Q: The target is an XRE family transcriptional regulator from Agathobacter rectalis, and the binder is a small designed protein. What are the two sequences, and how far can the results be trusted?
Target: MQSACRLRQIRENADLTQEQFSEILGISVSAYKKVESGENQVSIASLSNLYKKMNVSTDYILFGKKKDVEETWQTILNCTEQDKLFLLLRLLAYFTKIKHGIFPLENEQAMEDKNILQLIRELQDYGE
Starting binder: SEEERKEEIYFLMIIFIRLLINIIENLGKYGGDLKKLIRRLIRTTKQFMDVVEADRKMGIITDKRAKEFMKISKEALKVLYEKLAQ

Backbone model:
């Protein structure tokens, strides 16, 4: 529901019709209308297309600017199981890239590099 | 600021743990490799818990955020150990 409102706002701010926006997302206009009404959840694949073509953050569509744990969690619960796994993988990759900001311990490199990288590989294999 | 950036990072860590629990509870059985995955998830959760506790002791994060993370992480470990025993 919240992601549908953010999609509509982005479309309207860019002065695009639902048909034009659906082409950017790579779905039919009828499918997009169900997404924008909140009837269907937007897929991660469609958000990836939106990012590539309009530089709109997938995280913003899914989570907004506010960092409310419960609101963010309700958005995640509406995602498909494949999208949830994709989000888990993206979060793990994010934590690997920002390791210096999170892990100020003396042995932080040994802790974060090997185990987390292997977890990412195992999750990618498992989700297939 | 640095404090706001760290607060955002810990917010995402809480989301990660909740997502992990949800995925594991709904994933079902996929053979022997599932137990290997579960063992690595347990190790990863414990590593994050160690980092958060150390940061709390050093005053880098708020007690509220640390308690929130520890509560959900203990729930995650319970789910993971139950799945490992199945």
């Amino acid at each position: 529901m919240q992601s549908a409102c953010r999609l509509r706002q982005i479309r309207e701010n860019a002065d695009l019709t639902q048909e034009q926006f659906s082409e950017i997302l790579g779905i039919s206009v009828s499918a997009y209308k169900k997404v924008e009404s909140g009837e269907n959840q937007v897929s991660i694949a469609s958000l990836s297309n939106l990012y590539k073509k309009m530089n709109v953050s997938t995280d913003y569509i899914l989570f907004g600017k506010k960092k409310d744990v419960e609101e963010t969690w309700q958005t995640i619960l509406n995602c498909t199981e494949q999208d949830k796994l994709f989000l888990l993988l993206r979060l793990l990759a994010y934590f690997t890239k920002i390791k210096h900001g999170i892990f100020p311990l003396e042995n932080e490199q040994a802790m974060e590099d090997k185990n987390i990288l292997q977890l990412i590989r195992e999750l990618q294999d498992y989700g297939e | 600021s640095e404090e706001e950036r760290k607060e955002e990072i810990y917010f995402l860590m809480i989301i990660f743990i909740r997502l992990l629990i949800n995925i594991i509870e709904n994933l079902g059985k996929y053979g022997g490799d599932l137990k290997k995955l579960i063992r690595r998830l347990i190790r990863t959760t414990k590593q994050f818990m160690d980092v958060v506790e150390a940061d709390r002791k050093m005053g880098i994060i708020t007690d509220k955020r640390a308690k929130e993370f520890m509560k959900i992480s203990k729930e995650a470990l319970k789910v993971l150990y139950e799945k490992l025993a199945q």

A: The structures are computed models, and the direction of every binding change is likewise a computational prediction that no measurement has confirmed.

Q: Take the binder's L41 first. What happens with the substitution L41N?

A: L41 sits on the binder's second helix, where its side chain packs against L119 of the target. The calculation strongly disfavors the candidate, so the starting design remains the running best. With N41 the model no longer settles on a reliable way of docking. A likely reason is that a polar amide replaces a greasy side chain that was resting on a leucine.

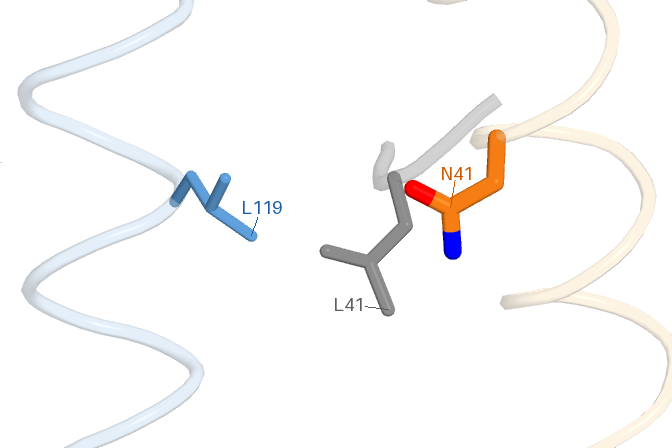
Close-up of L41N laid onto the earlier pose, with the old side chain gray, the new one orange and target residue L119 blue. These views use one predicted model apiece and draw its polar contacts as dashes; a bond that most other predictions lack is treated as absent in the text.

Q: And L19Q, on the binder's first helix?

A: L19 lies among W73, K84, L87 and L88 of the target, a largely greasy patch. Predicted binding is far weaker with Q19, and the substitution is dropped. Again no dependable docked arrangement emerges. Glutamine is close to leucine in size but polar, so poor compatibility with this patch is the probable cause.

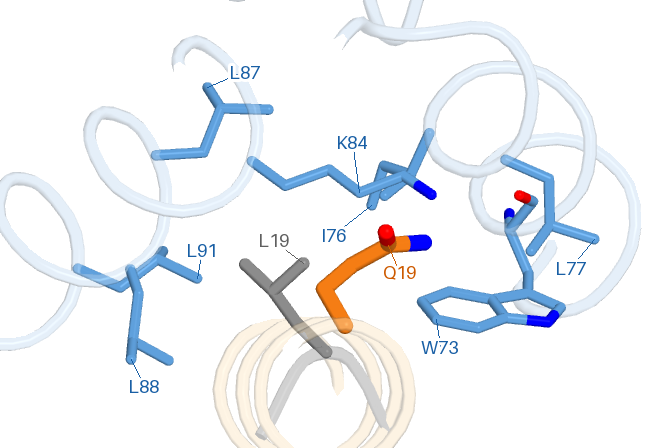
Close-up of L19Q laid onto the earlier pose, with target residues W73, I76, L77, K84, L87, L88 and L91.

Q: One turn back on the same helix is R18. What does R18S do?

A: R18 forms a salt bridge with the target's E70 and also packs on W73. Replacing it leaves the predicted binding essentially unchanged, so the running best stays. S18 still touches W73 but has no charge to offer E70. The binder shifts slightly in the model, and I15, L20 and I23 gain contacts while I9, F11 and L27 lose some. Those exchanges may offset the lost salt bridge.

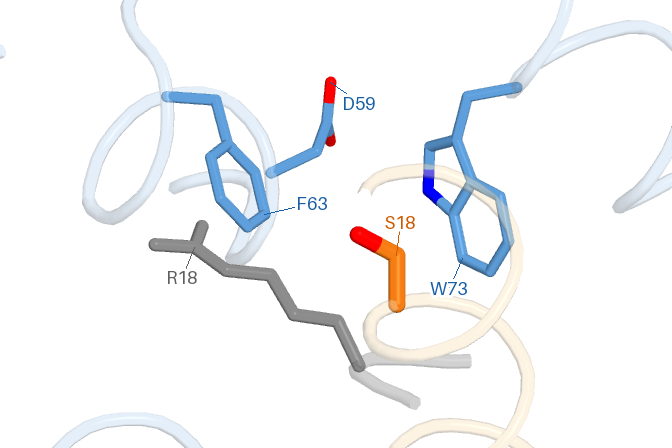
Close-up of R18S with the old binder laid onto the new pose, showing target residues D59, F63 and W73.

Q: What about reversing a charge on the second helix, with D50R?

A: D50 has no steady contact with the target. The modelled interaction is neither stronger nor weaker, and the candidate is not carried forward. R50 finds no steady partner either. Nearby, Q47 picks up a contact with E112 of the target, while the binder's E8 comes close to D59, which carries the same charge. A side chain that meets nothing before or after plausibly matters little.

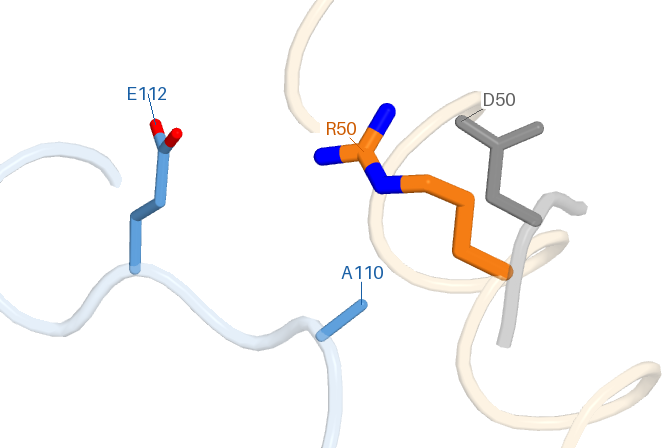
Close-up of D50R, with target residues A110 and E112.

Q: Back on the first helix, how does N22M fare?

A: N22 packs on W73 of the target and hydrogen-bonds to K84. The substitution is predicted to destabilize the complex, so N22 is kept. M22 packs on W73, L77 and K84, a broader greasy contact, but it cannot replace the side chain's hydrogen bond. That loss is a reasonable explanation, since this spot borders charged target residues.

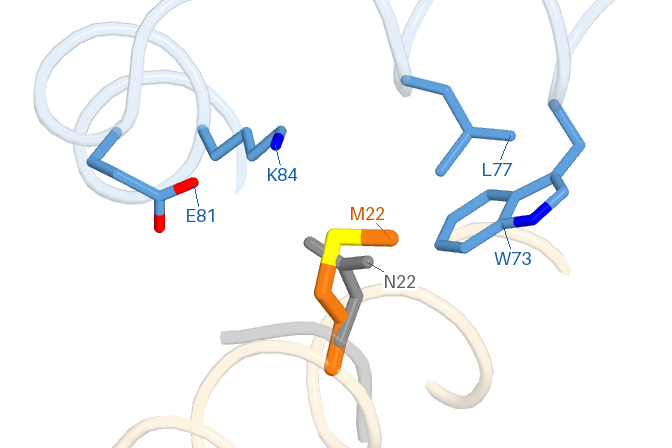
Close-up of N22M, with target residues W73, L77, E81 and K84.

Q: Now four substitutions at once: E8M, F16R, K36L and L41Y. What do they replace, and what follows?

A: E8 makes a salt bridge with the target's K67, F16 packs among L88, L91, L92 and F95, K36 rests on E122, and L41 on L119. The calculation disfavors the combination by a wide margin, and the running best is unchanged. No reliable docking remains to examine. Putting a charged arginine where F16 meets greasy residues is a plausible contributor, but the four changes cannot be separated.

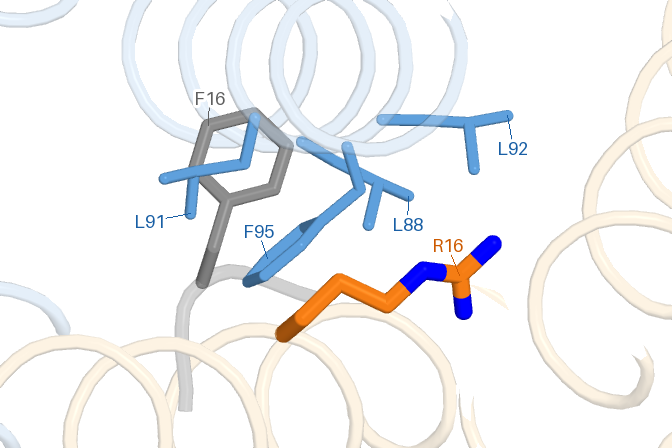
Close-up of F16R, with target residues L88, L91, L92 and F95.

Q: L34I is a much subtler swap. Does it register?

A: L34, near the start of the second helix, has no steady contact with the target. Predicted binding stays level, and the running best is retained. I34 makes no steady contact either. Leucine and isoleucine are equally greasy and alike in size, so a neutral result is unsurprising.

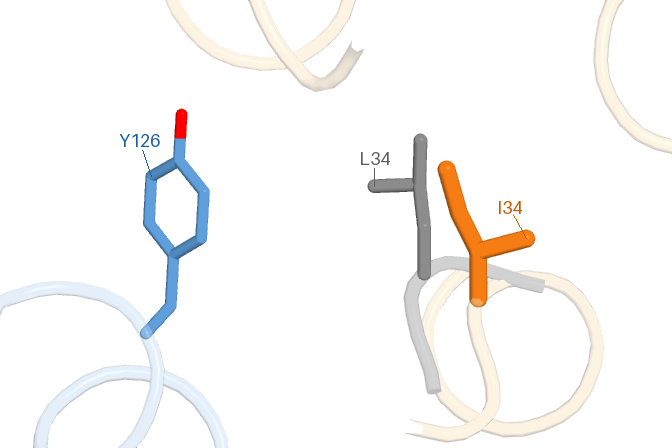
Close-up of L34I, with target residue Y126.

Q: I15V is just as conservative, but does I15 touch the target?

A: It does, packing on V69 and T72 from the first helix. Here the modelled interaction gets weaker, and the substitution is not kept. V15 makes only faint contact with T72, I76 and L91. Valine is one carbon shorter than isoleucine, which probably leaves this part of the interface less well filled.

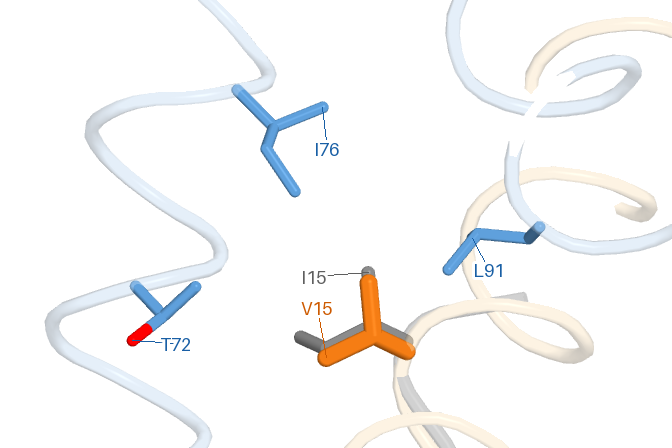
Close-up of I15V with the old binder laid onto the new pose, showing target residues T72, I76 and L91.

Q: Another group of four follows: E8D, L19A, Y30K and L37H. What is at stake?

A: E8 holds its salt bridge with K67, L19 fills the patch around W73, K84, L87 and L88, Y30 packs on Y126, and L37 on L123. The combination is predicted to destabilize the complex severely, so none of it is adopted. The model again fails to place the binder dependably. Shrinking L19 to alanine removes much greasy surface and may contribute, though the group hides each member's share.

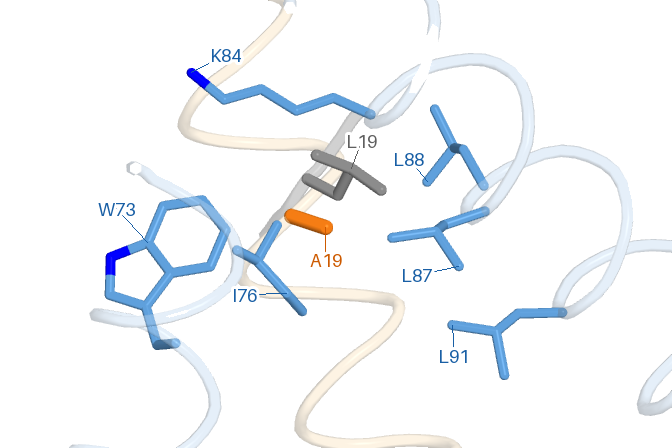
Close-up of L19A, with target residues W73, I76, K84, L87, L88 and L91.

Q: On the second helix, T44I trades a polar group for a greasy one. What does that do?

A: T44 hydrogen-bonds to N115 of the target and packs on L119. Predicted binding is stronger with the substitution, and T44I joins the running best. The binder shifts, and I44 now packs on L88, L89 and L92. L12 also gains I116, while contacts from L27 and Y30 to Y126 disappear. Greasy isoleucine suits a cluster of leucines, which likely outweighs the lost hydrogen bond.

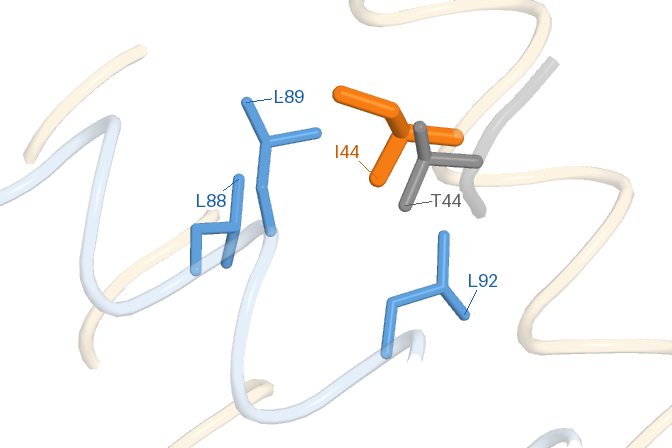
Close-up of T44I with the old binder laid onto the new pose, showing target residues L88, L89 and L92.

Q: Starting from that design, what does D55F change farther along the second helix?

A: D55 only grazes the target's I98. The calculation favors F55, and the running best now carries T44I and D55F. The new ring packs on F95, I98 and K99. The model gives up the salt bridge between E8 and K67, among other contacts, yet still comes out ahead. A large aromatic side chain probably makes far better use of this greasy spot than a small acid.

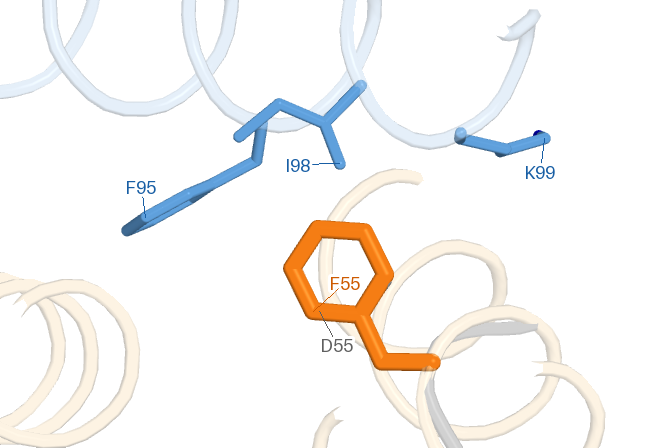
Close-up of D55F with the old binder laid onto the new pose, showing target residues F95, I98 and K99.

Q: Next come R18K, N22H, R43S and Q47E together. What does each residue do beforehand?

A: R18 pairs with E70 and packs on W73, N22 packs on W73 and hydrogen-bonds to K84, R43 has no steady contact, and Q47 packs on L92. As a set, the substitutions are predicted to stabilize the complex, and all four are carried forward. K18 packs on V69 and W73. H22 keeps W73 and K84 and hydrogen-bonds to E81 instead. S43 still touches nothing steadily, and E47 stays on L92. The new bond to E81 may help, but no single change can claim the gain.

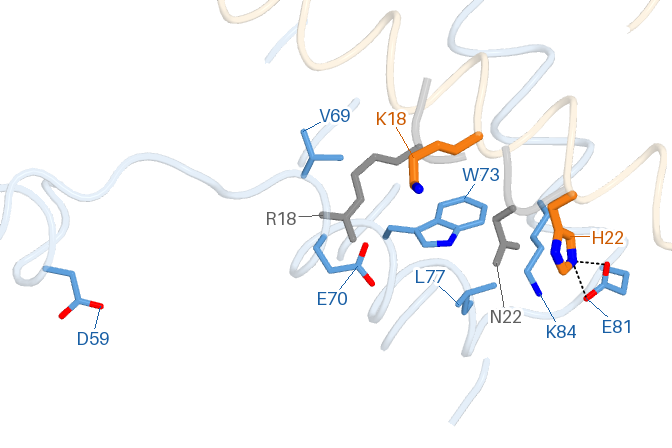
Close-up of N22H and R18K, with target residues D59, V69, E70, W73, L77, E81 and K84.

Q: V51Y puts a bigger side chain on the second helix. Is that useful?

A: V51 packs on F95 of the target. The modelled interaction holds steady, so V51 stays. Y51 reaches L92, F95, T96 and K99 and hydrogen-bonds to T96. These added contacts do not explain the lack of a gain; some cost elsewhere may cancel them.

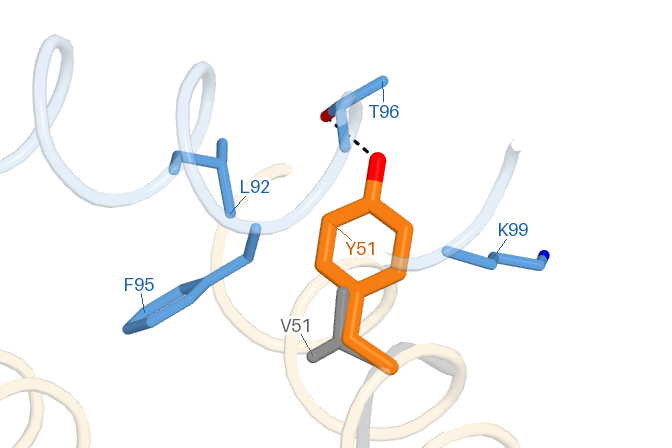
Close-up of V51Y with the old binder laid onto the new pose, showing target residues L92, F95, T96 and K99.

Q: If size can be added there, can L19 take it too, as L19Y?

A: L19 still packs on W73, K84, L87 and L88. Predicted binding falls sharply, and the running best keeps its leucine. Y19 touches W73, I76 and L87 but loses K84 and L88, and H22 loses its hydrogen bond to E81. Tyrosine is probably too bulky for this patch.

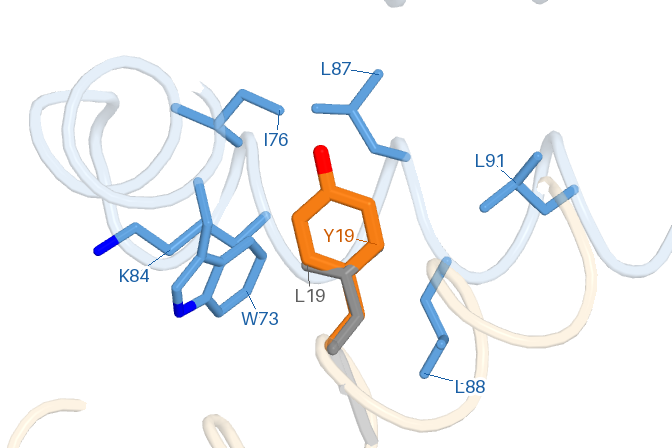
Close-up of L19Y with the old binder laid onto the new pose, showing target residues W73, I76, K84, L87, L88 and L91.

Q: L12N places a polar group on the first helix. How is it received?

A: L12 packs on L91, Y94, F95 and I116 of the target. Predicted binding barely moves, and the substitution is not adopted. N12 keeps Y94 and F95 but gives up L91 and I116. The lost contacts would suggest a penalty, so they do not account for this tolerance.

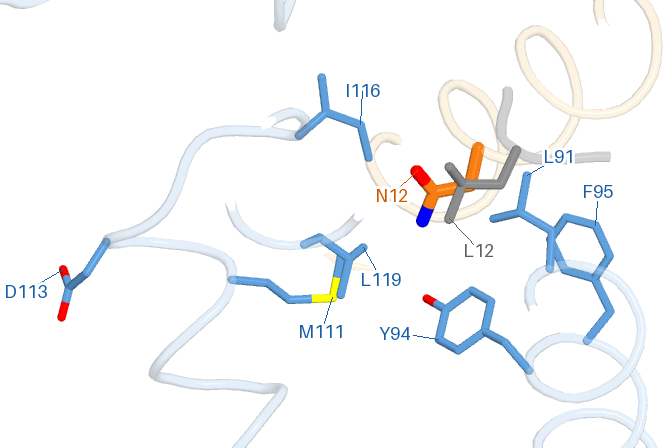
Close-up of L12N, with target residues L91, Y94, F95, M111, D113, I116 and L119.

Q: What of R5G, L19I, H22M and L37G in combination?

A: R5 lightly touches L105, Q109 and D113, and L37 lightly touches L85. L19 fills its usual patch, while H22 packs on W73 and K84 and hydrogen-bonds to E81. The calculation disfavors the set, leaving the running best in place. I19 swaps W73 for I76, M22 keeps its packing but not the hydrogen bond, and G5 and G37 make no steady contact. Losing that bond may contribute, as with N22M, but the effects are not isolated.

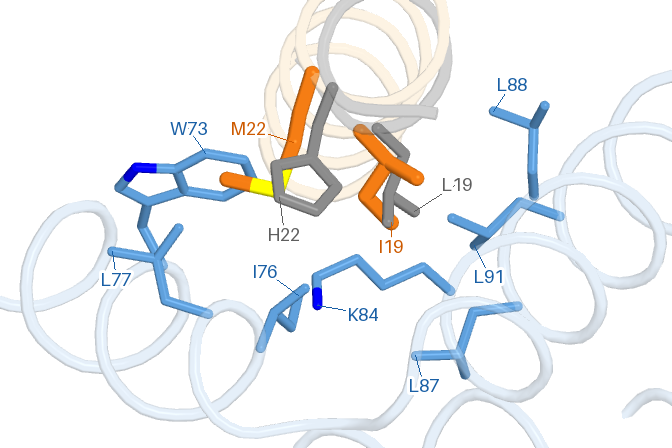
Close-up of L19I and H22M, with target residues W73, I76, L77, K84, L87, L88 and L91.

Q: Which design finishes best?

A: It is the candidate carrying T44I, D55F, R18K, N22H, R43S and Q47E, with predicted binding far stronger than the start.
Final binder: SEEERKEEIYFLMIIFIKLLIHIIENLGKYGGDLKKLIRRLISITKEFMDVVEAFRKMGIITDKRAKEFMKISKEALKVLYEKLAQ

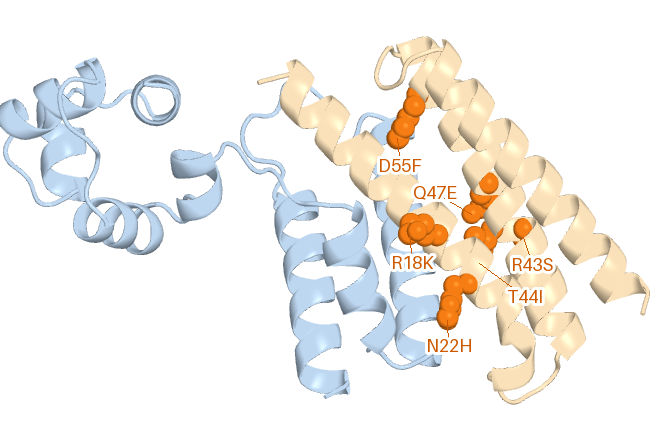
The whole final complex, with the target pale blue, the binder pale orange and the side chains that differ from the start as orange spheres.

Q: What, then, does this target want from a binder?

A: The predictions favor a greasy face built from both helices. L19 is the clearest anchor: glutamine and tyrosine each fail badly there, and alanine and isoleucine appear only in losing groups. I15 favors its full length over valine. F16 sits among L88, L91, L92 and F95, where a charge looks unwise, though arginine was tried only in a group. On the second helix, isoleucine at 44 and phenylalanine at 55 suit the target's greasy surface.

At position 22, the predictions favor a side chain that can both pack on W73 and hydrogen-bond to K84 or E81; methionine loses alone and in a group. Position 18 is forgiving, since serine is neutral and lysine belongs to a winning group. L12 tolerates asparagine, and V51 gains nothing from tyrosine. L41 should not become asparagine in the starting design, although its contact with L119 is absent from the final one. Above all, avoid polar or poorly sized replacements at L19, and do not assume that more contacts mean stronger predicted binding.